The target is a VOC domain-containing protein from the PVC group.

Target sequence: MNVERVKYVIWANDMDRALNFYETVFDGEIAKRSEVISEVVVAGATIGIHGGGEGSVTWTGMTFQVADVVQGASEVKAAGGTLTREPQEEDGEPPHLAMCRDPEGNEFMLTRKRS

Starting nanobody, numbered sequentially like the target: DVQLQESGGGLVQAGGSLRLSCAASGSISGFFYLGWWRQAPGKEREFVARILWNGGTYLADSVKGRFTISIDSAENTLALQMNRLKPEDTAVYYCFAVNDDDYWGQGTQVTVSS

Structure prediction before any mutation:
């Protein structure tokens, strides 16, 4: 099988709010914009955002690997997201993960590469 | 190159019923989901309802219990049954279909008078 593209599907109640979140927090590139389907590219991955979401809490399975999880968690909160698990220090190492929610109810992880 | 055409719009008294239909030029079984959005004068488009390929339905809170979305595979049409209509339901109703892209009809006017 020759795969041409992999796209994630998430839902948004407010499309502009969702796009602003992923653009602001992750420097996402808006590749397509409409009220029904928008596409944001983050580090080569495509996130398909579908309108008509109900704001239900949904675990998406998305994981964003970043250099600094504490700083990333701050940026998520500043952009209107929330943390469902705060970053925690582990044996003198910087935190490895934070559990986050975007303003639309989509849950994801921030992670850090382990040394 | 999917073409969608709405029908069934019109004027109806508050408390009344109306059934919208949407005909598609290709098979509607080929879409991830189909549904309806609406736009009232001076407002942004608002989600109304969708039906997924597996038959799952989702309706906006403002229409739950009053509207029903369905597919007639034999006629290759999408329908929106609208009951207990309110003046707030007055809008242009757009049929839409989604696979990797979104496709829209031209819209049909629904006007609910008191």
């Amino acid at each position: 099988m020759n795969v041409e593209r992999v796209k994630y599907v998430i839902w948004a109640n407010d499309m502009d709010r969702a796009l602003n979140f992923y653009e602001t927090v992750f420097d996402g590139e808006i590749a397509k914009r409409s009220e029904v389907i928008s596409e944001v590219v983050v580090a080569g991955a495509t996130i398909g955002i579908h309108g008509g979401g109900e704001g239900s809490v949904t675990w998406t399975g998305m994981t964003f690997q970043v250099a600094d999880v504490v700083q990333g968690a701050s940026e998520v909160k500043a952009a209107g997201g929330t943390l469902t698990r705060e970053p925690q220090e582990e044996d003198g190492e910087p935190p490895h993960l934070a559990m986050c929610r975007d303003p639309e109810g989509n849950e994801f992880m921030l992670t850090r590469k382990r040394s | 190159d999917v073409q969608l055409q709405e029908s069934g719009g019109g004027l109806v008294q508050a408390g009344g019923s109306l059934r919208l239909s949407c005909a598609a030029s290709g098979s509607i079984s080929g879409f991830f989901y189909l549904g309806w959005w609406r736009q009232a004068p001076g407002k942004e488009r608002e989600f109304v309802a969708r039906i997924l390929w597996n038959g799952g339905t989702y309706l906006a809170d403002s229409v739950k219990g009053r509207f029903t979305i369905s597919i007639d595979s034999a006629e290759n049409t999408l329908a929106l049954q609208m009951n207990r209509l309110k003046p707030e339901d007055t809008a242009v109703y757009y049929c839409f279909a989604v696979n990797d892209d979104d496709y829209w009809g031209q819209g049909t006017q629904v006007t609910v008078s008191s």

All structures and changes in binding reported here are computed predictions, not measurements.

The first step combines two replacements in the binder's CDR3, Phe96His and Asp102Gly. Phe96 rests against target Val36, while Asp102 forms a salt bridge with target Lys32, hydrogen-bonds to Ser34 and touches Val36 and Ile37. The variant shows a large loss in predicted affinity, so the starting design remains the template. No reliable binding arrangement emerges, and the effects of the two replacements cannot be separated.

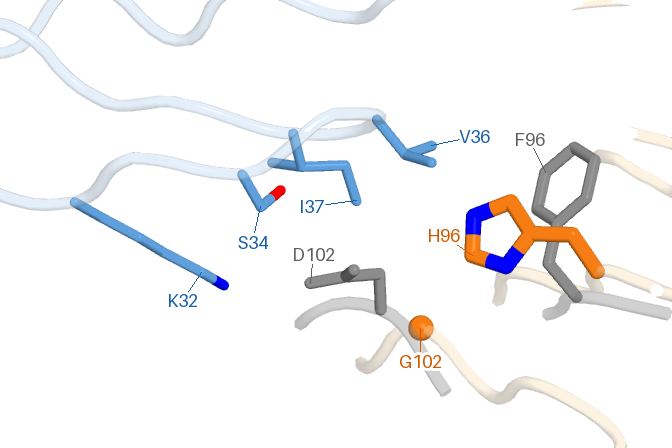
Phe96His and Asp102Gly near target Lys32, Ser34, Val36 and Ile37, with old side chains gray, new ones orange and target residues blue. These views use one predicted model apiece and draw its polar contacts as dashes; the discussion ignores those that don't recur across predictions.

Leu52Lys changes a CDR2 residue with no consistent target contact. If it is introduced, the predicted verdict is essentially no change, and the template stays. The lysine only grazes target Trp11. Binder Tyr58 gains contact with target Glu54 while binder Arg45 loses its salt bridge to target Glu35, changes that may offset each other.

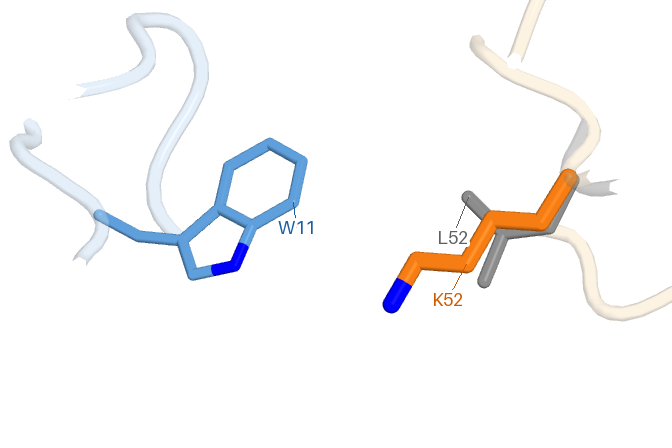
Leu52Lys beside target Trp11.

Binding is next evaluated for Asp100Glu, at a CDR3 residue that forms salt bridges with target Arg5 and Lys7. The replacement neither helps nor hurts appreciably in the model and is not kept. Glutamate preserves both bridges and remains near the like charge of target Glu39, so either acid appears to fit.

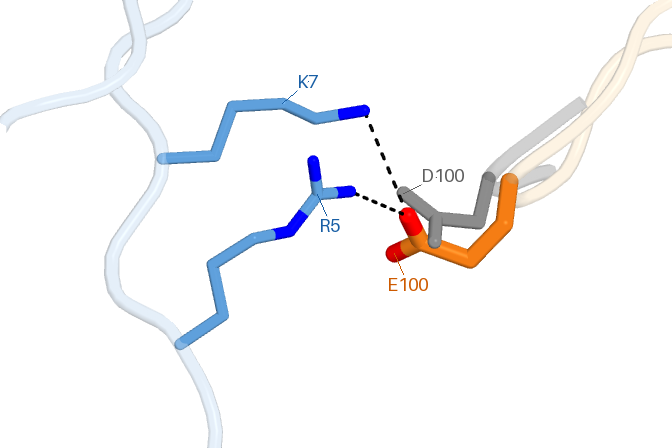
Asp100Glu with target Arg5 and Lys7.

Consider Asn99Leu together with Asp102Trp. Binder Asn99 only brushes target Ile37, whereas Asp102 engages target Lys32, Ser34, Val36 and Ile37. The pair leaves predicted binding about the same and is set aside. Leu99 makes no lasting contact, Trp102 lies against target Lys32 and Ile37, and binder Phe32 reaches target Val9. Added nonpolar contact may compensate for the lost salt bridge and hydrogen bond.

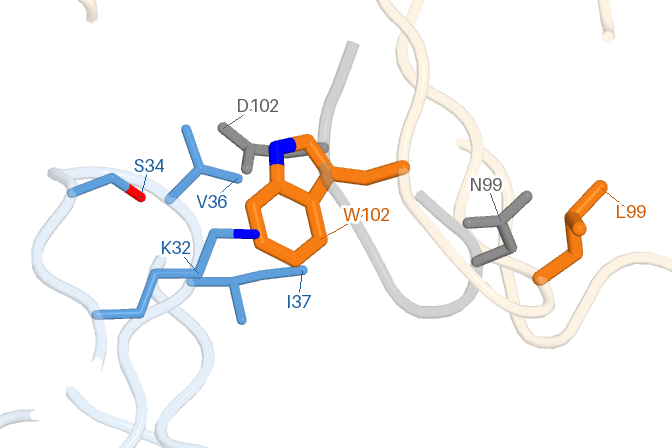
Asn99Leu and Asp102Trp near target Lys32, Ser34, Val36 and Ile37.

Phe96Gln replaces the ring that rests on target Val36. In the calculations it is predicted to leave binding roughly unchanged, and the template stands. Glutamine hardly reaches Val36, and binder Trp37 and Arg45 lose their contacts with target Glu35. The contacts do not explain this tolerance, but the ring appears dispensable.

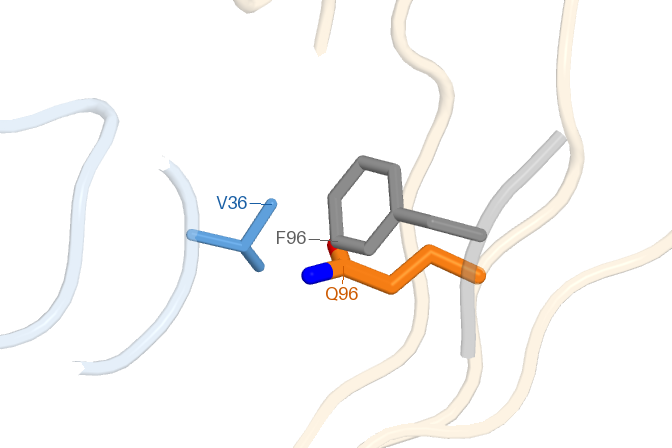
Phe96Gln beside target Val36.

The next step pairs Phe32Tyr in CDR1 with Tyr58Phe in CDR2. Binder Phe32 lies against target His50, and Tyr58 skims target Glu54. Introducing both is expected to leave binding intact, and neither is retained. Tyr32 leaves His50 and lightly touches target Val9 and Trp11, while Phe58 sits more firmly on Glu54. Small gains and losses, including loss of the binder Arg45 salt bridge, probably balance.

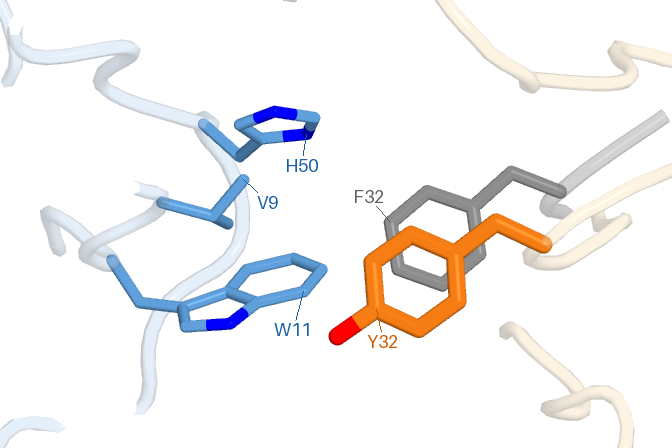
Phe32Tyr near target Val9, Trp11 and His50.

Phe96Ile places a branched aliphatic side chain where the ring meets target Val36. The variant shows a gain in predicted affinity and becomes the template. Isoleucine keeps the Val36 contact, and binder Phe32 gains one with target Trp11. The smaller hydrophobic side chain may let the surfaces settle together more closely.

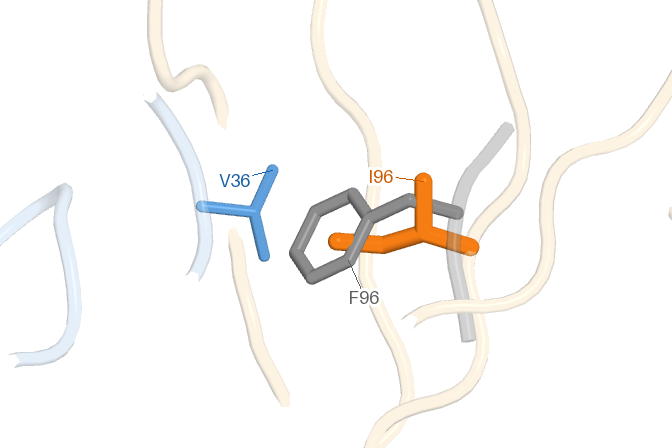
Phe96Ile beside target Val36.

Arg50Phe alters a CDR2 residue that touches target Trp11 and hydrogen-bonds to the backbone of target Gly52. If it is introduced, the predicted verdict is impairment, so Arg50 stays. Phe50 contacts target Trp11 and His50, but the binder shifts: its Phe32 and Tyr33 leave Trp11, and its Phe47 leaves Gly52. The arginine's hydrogen bond, which phenylalanine cannot make, probably helps position the binder.

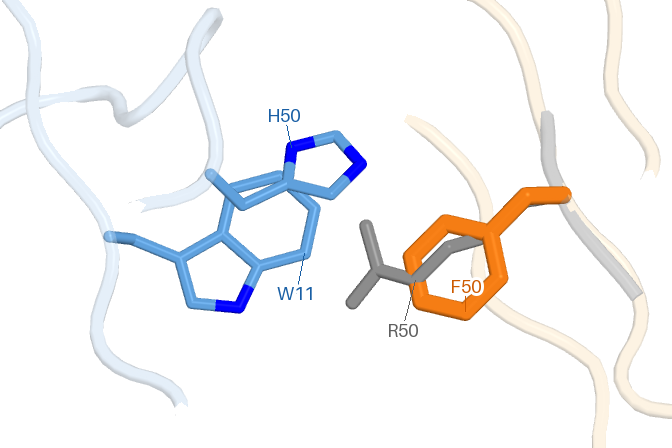
Arg50Phe near target Trp11 and His50, with the old binder superimposed on the new pose.

Binding is then evaluated for Tyr33Glu with Arg50Glu. Tyr33, in CDR1, sits by target Trp11 and His50, and Arg50 holds the target Gly52 backbone. The pair severely hurts predicted binding and is discarded. No dependable complex is obtained. Two carboxylates plausibly suit neither the aromatic surface nor nearby target Glu54, although their separate effects are unknown.

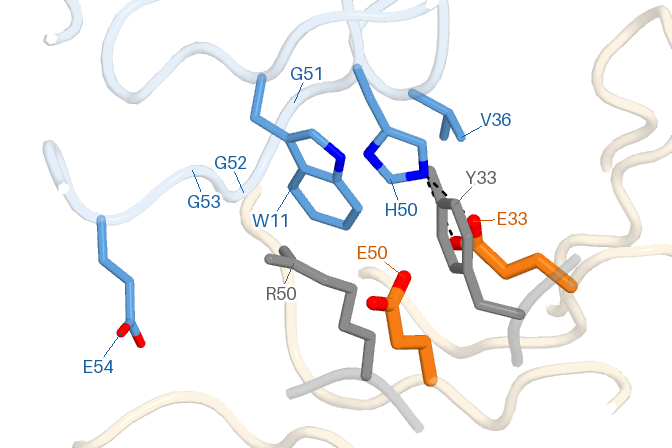
Tyr33Glu and Arg50Glu near target Trp11, Val36, His50 and the Gly51 to Glu54 loop.

Arg50Ile again replaces the binder's link to target Trp11 and Gly52. It weakens predicted binding greatly, and the template is unchanged. The model finds no convincing placement. Like phenylalanine, isoleucine lacks a side-chain hydrogen-bond donor, and it may also be too short to offer substitute packing.

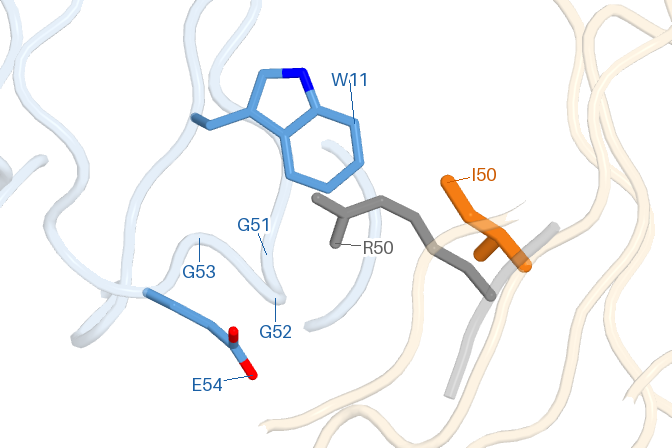
Arg50Ile near target Trp11 and the Gly51 to Glu54 loop.

Tyr33Phe removes the hydroxyl from a ring that contacts target Trp11 and His50 and hydrogen-bonds to the latter. It is predicted to weaken binding and is not adopted. Phe33 keeps both packing contacts and adds target Val36, but the hydrogen bond disappears. Extra packing apparently does not make up for a polar group at this position.

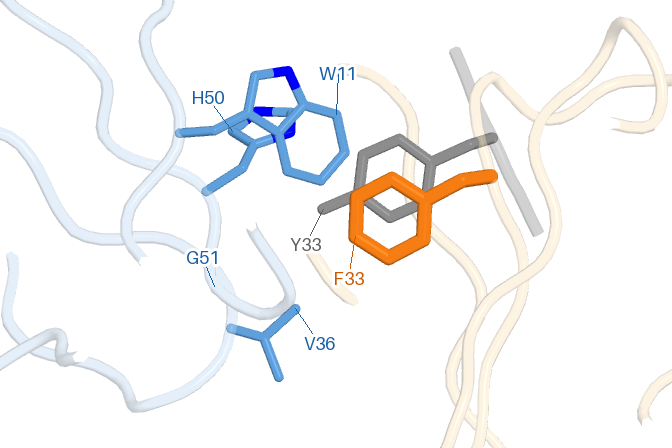
Tyr33Phe among target Trp11, Val36, His50 and Gly51.

Asp102Glu lengthens the acid that, in this template, bridges to target Lys32 and touches Val36 and Ile37. Introducing it is expected to raise binding, and it enters the template. Glu102 hydrogen-bonds to target Ser34 and keeps Val36, but loses the Lys32 and Ile37 contacts. Its longer reach may suit this loop, though the contacts alone do not explain the gain.

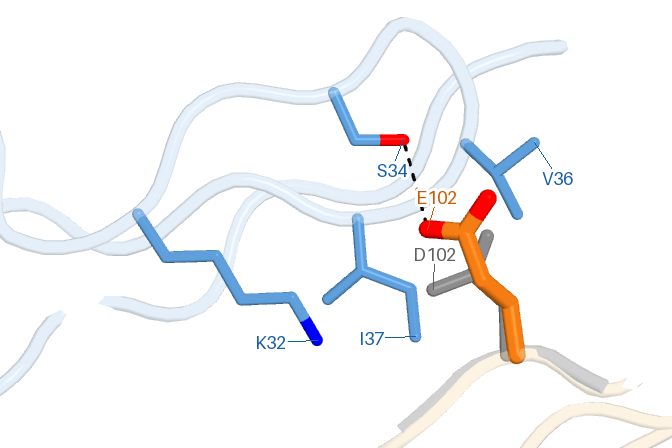
Asp102Glu with target Lys32, Ser34, Val36 and Ile37.

The following step joins Tyr33Asn and Glu102Lys. Binder Tyr33 now rests on target Trp11, and Glu102 contacts target Ser34 and Val36. The variant shows a large loss in predicted affinity and is dropped. It yields no trustworthy arrangement. Removing the ring, placing a positive charge near target Lys32, or both could be responsible.

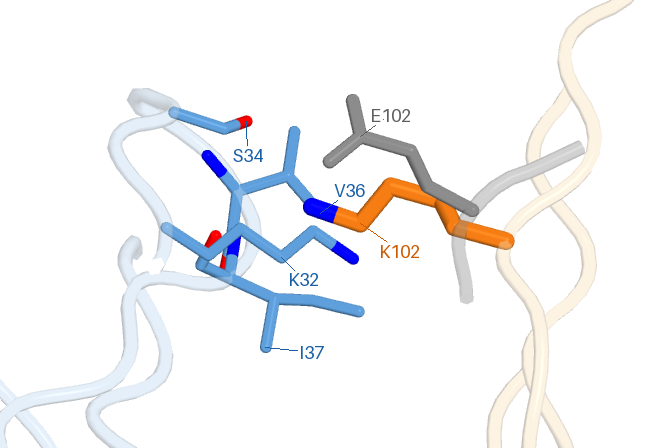
Glu102Lys near target Lys32, Ser34, Val36 and Ile37, with the variant superimposed on the earlier design's pose.

Tyr33Trp enlarges the ring on target Trp11, and the accompanying Gly56Ala changes a CDR2 residue with no regular target contact. If both are introduced, the predicted verdict is improvement, and both pass into the template. Trp33 spans target Trp11, Val36 and Gly51 and hydrogen-bonds to His50, while Ala56 makes no steady contact. Binder Arg45 regains its salt bridge with target Glu35, and binder Tyr58 hydrogen-bonds to target Asn13. An indole offers both a broad face and a donor, a plausible source of the gain, but neither replacement is tested alone.

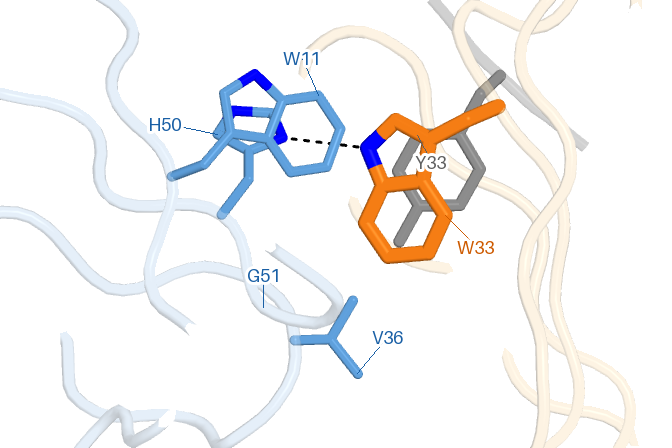
Tyr33Trp among target Trp11, Val36, His50 and Gly51.

Binding is evaluated for two reversions, Trp33Tyr and Glu102Asp. Trp33 holds the contacts just described, and Glu102 now engages target Lys32, Ser34, Val36 and Ile37, including the Ile37 backbone. The pair hurts predicted binding, so the template stands. Tyr33 loses target Val36 and Gly51, and Asp102 keeps the salt bridge but loses the hydrogen bonds to Ser34 and Ile37. The larger residues seem to fill the site better, though their shares are unresolved.

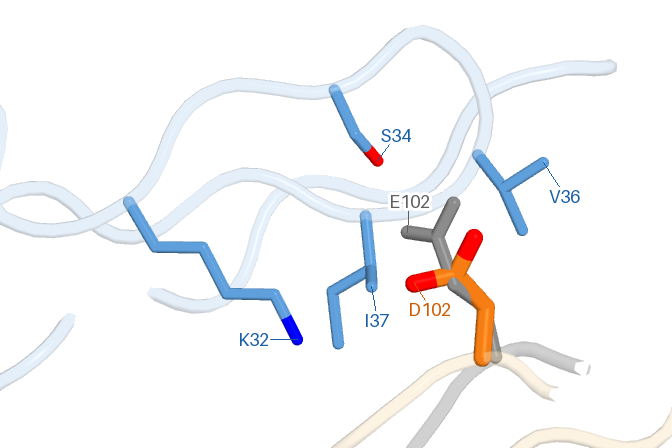
Glu102Asp with target Lys32, Ser34, Val36 and Ile37.

Leu34Thr is next combined with Leu52Lys. Leu34, in CDR1, has no stable target contact, while Leu52 now lies against target Trp11. The pair helps predicted binding and is carried forward. Thr34 also makes no steady contact, and Lys52 keeps the one with Trp11. Lysine can lay its chain and charge against an aromatic ring, but Leu52Lys was neutral on the starting design. The gain could reflect the changed surroundings or an indirect effect of Thr34, and the contacts do not settle which.

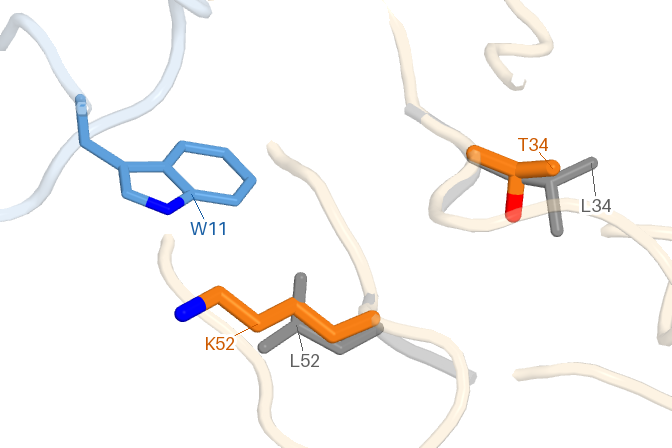
Leu34Thr and Leu52Lys, shown with target Trp11.

Ile96Asp changes the hydrophobic partner of target Val36. It is predicted to weaken binding sharply and is not kept. No credible complex results. Since neutral glutamine was tolerated here earlier, the likely cost is burying a charge against valine.

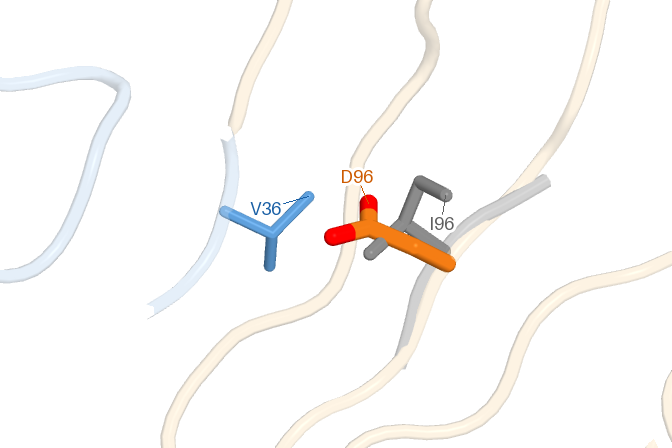
Ile96Asp beside target Val36, with the variant superimposed on the earlier design's pose.

Asp101Met changes a CDR3 residue that now only grazes target Ile37. Introducing it is expected to leave binding much as it is, and the template keeps Asp101. Methionine makes the same marginal contact, suggesting that this position contributes little.

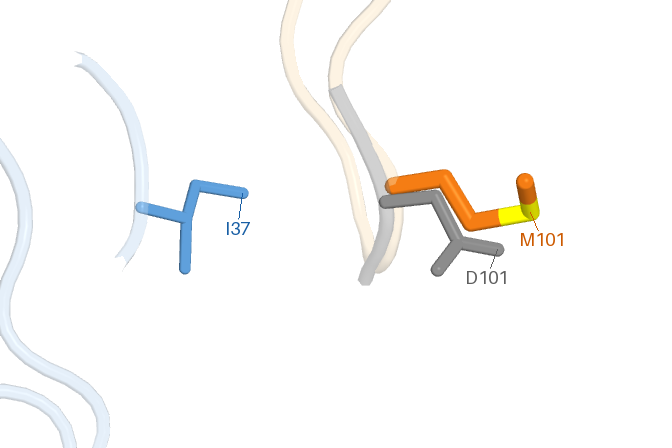
Asp101Met near target Ile37.

Tyr58Phe removes the hydroxyl from a binder residue that hydrogen-bonds to target Asn13 and lies along Gly53 and Glu54. The variant shows approximate parity in predicted affinity, and Tyr58 stays. Phe58 retains the packing without the hydrogen bond, which therefore seems to add little.

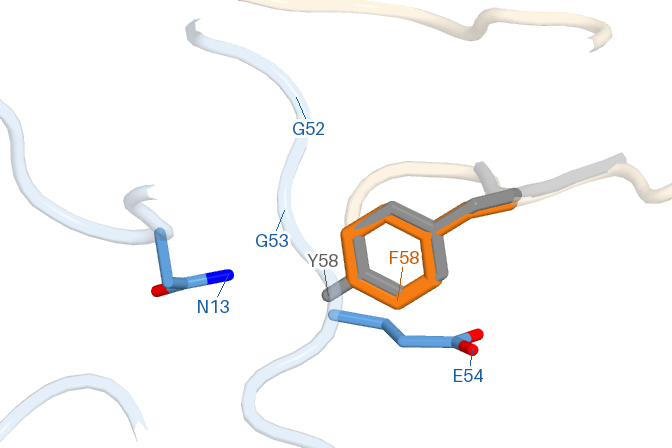
Tyr58Phe near target Asn13, Gly52, Gly53 and Glu54.

The best design carries Tyr33Trp, Leu34Thr, Leu52Lys, Gly56Ala, Phe96Ile and Asp102Glu. It is predicted to bind far better than the starting nanobody, with moderate confidence in the modelled interface.

Final sequence: DVQLQESGGGLVQAGGSLRLSCAASGSISGFFWTGWWRQAPGKEREFVARIKWNGATYLADSVKGRFTISIDSAENTLALQMNRLKPEDTAVYYCIAVNDDEYWGQGTQVTVSS

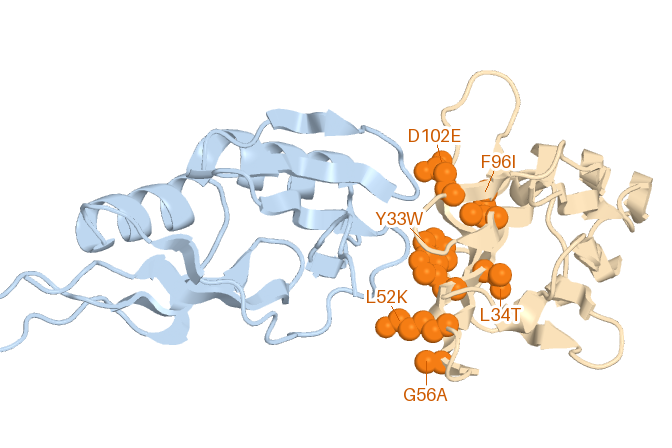
The final complex, with the target pale blue, the binder pale orange and side chains that differ from the start as orange spheres.

The predictions favor a binder that covers target Trp11, His50 and Val36 and complements the charges around them. At binder position 33 they favor an aromatic ring that can hydrogen-bond, with tryptophan in the best design. Position 50 prefers arginine, which holds the target Gly52 backbone and, in the final model, bridges to Glu54. Position 96 does best with isoleucine against target Val36, and position 102 with glutamate along target Lys32 to Ile37. Either acid serves at position 100, facing target Arg5 and Lys7, while positions 58 and 101 tolerate the changes tried. The predictions disfavor hydrophobic replacements of binder Arg50, loss of the hydrogen-bonding group at 33 and a negative charge at 96. On the weaker evidence of paired replacements, they also disfavor small polar or acidic residues at 33 and glycine or lysine at 102.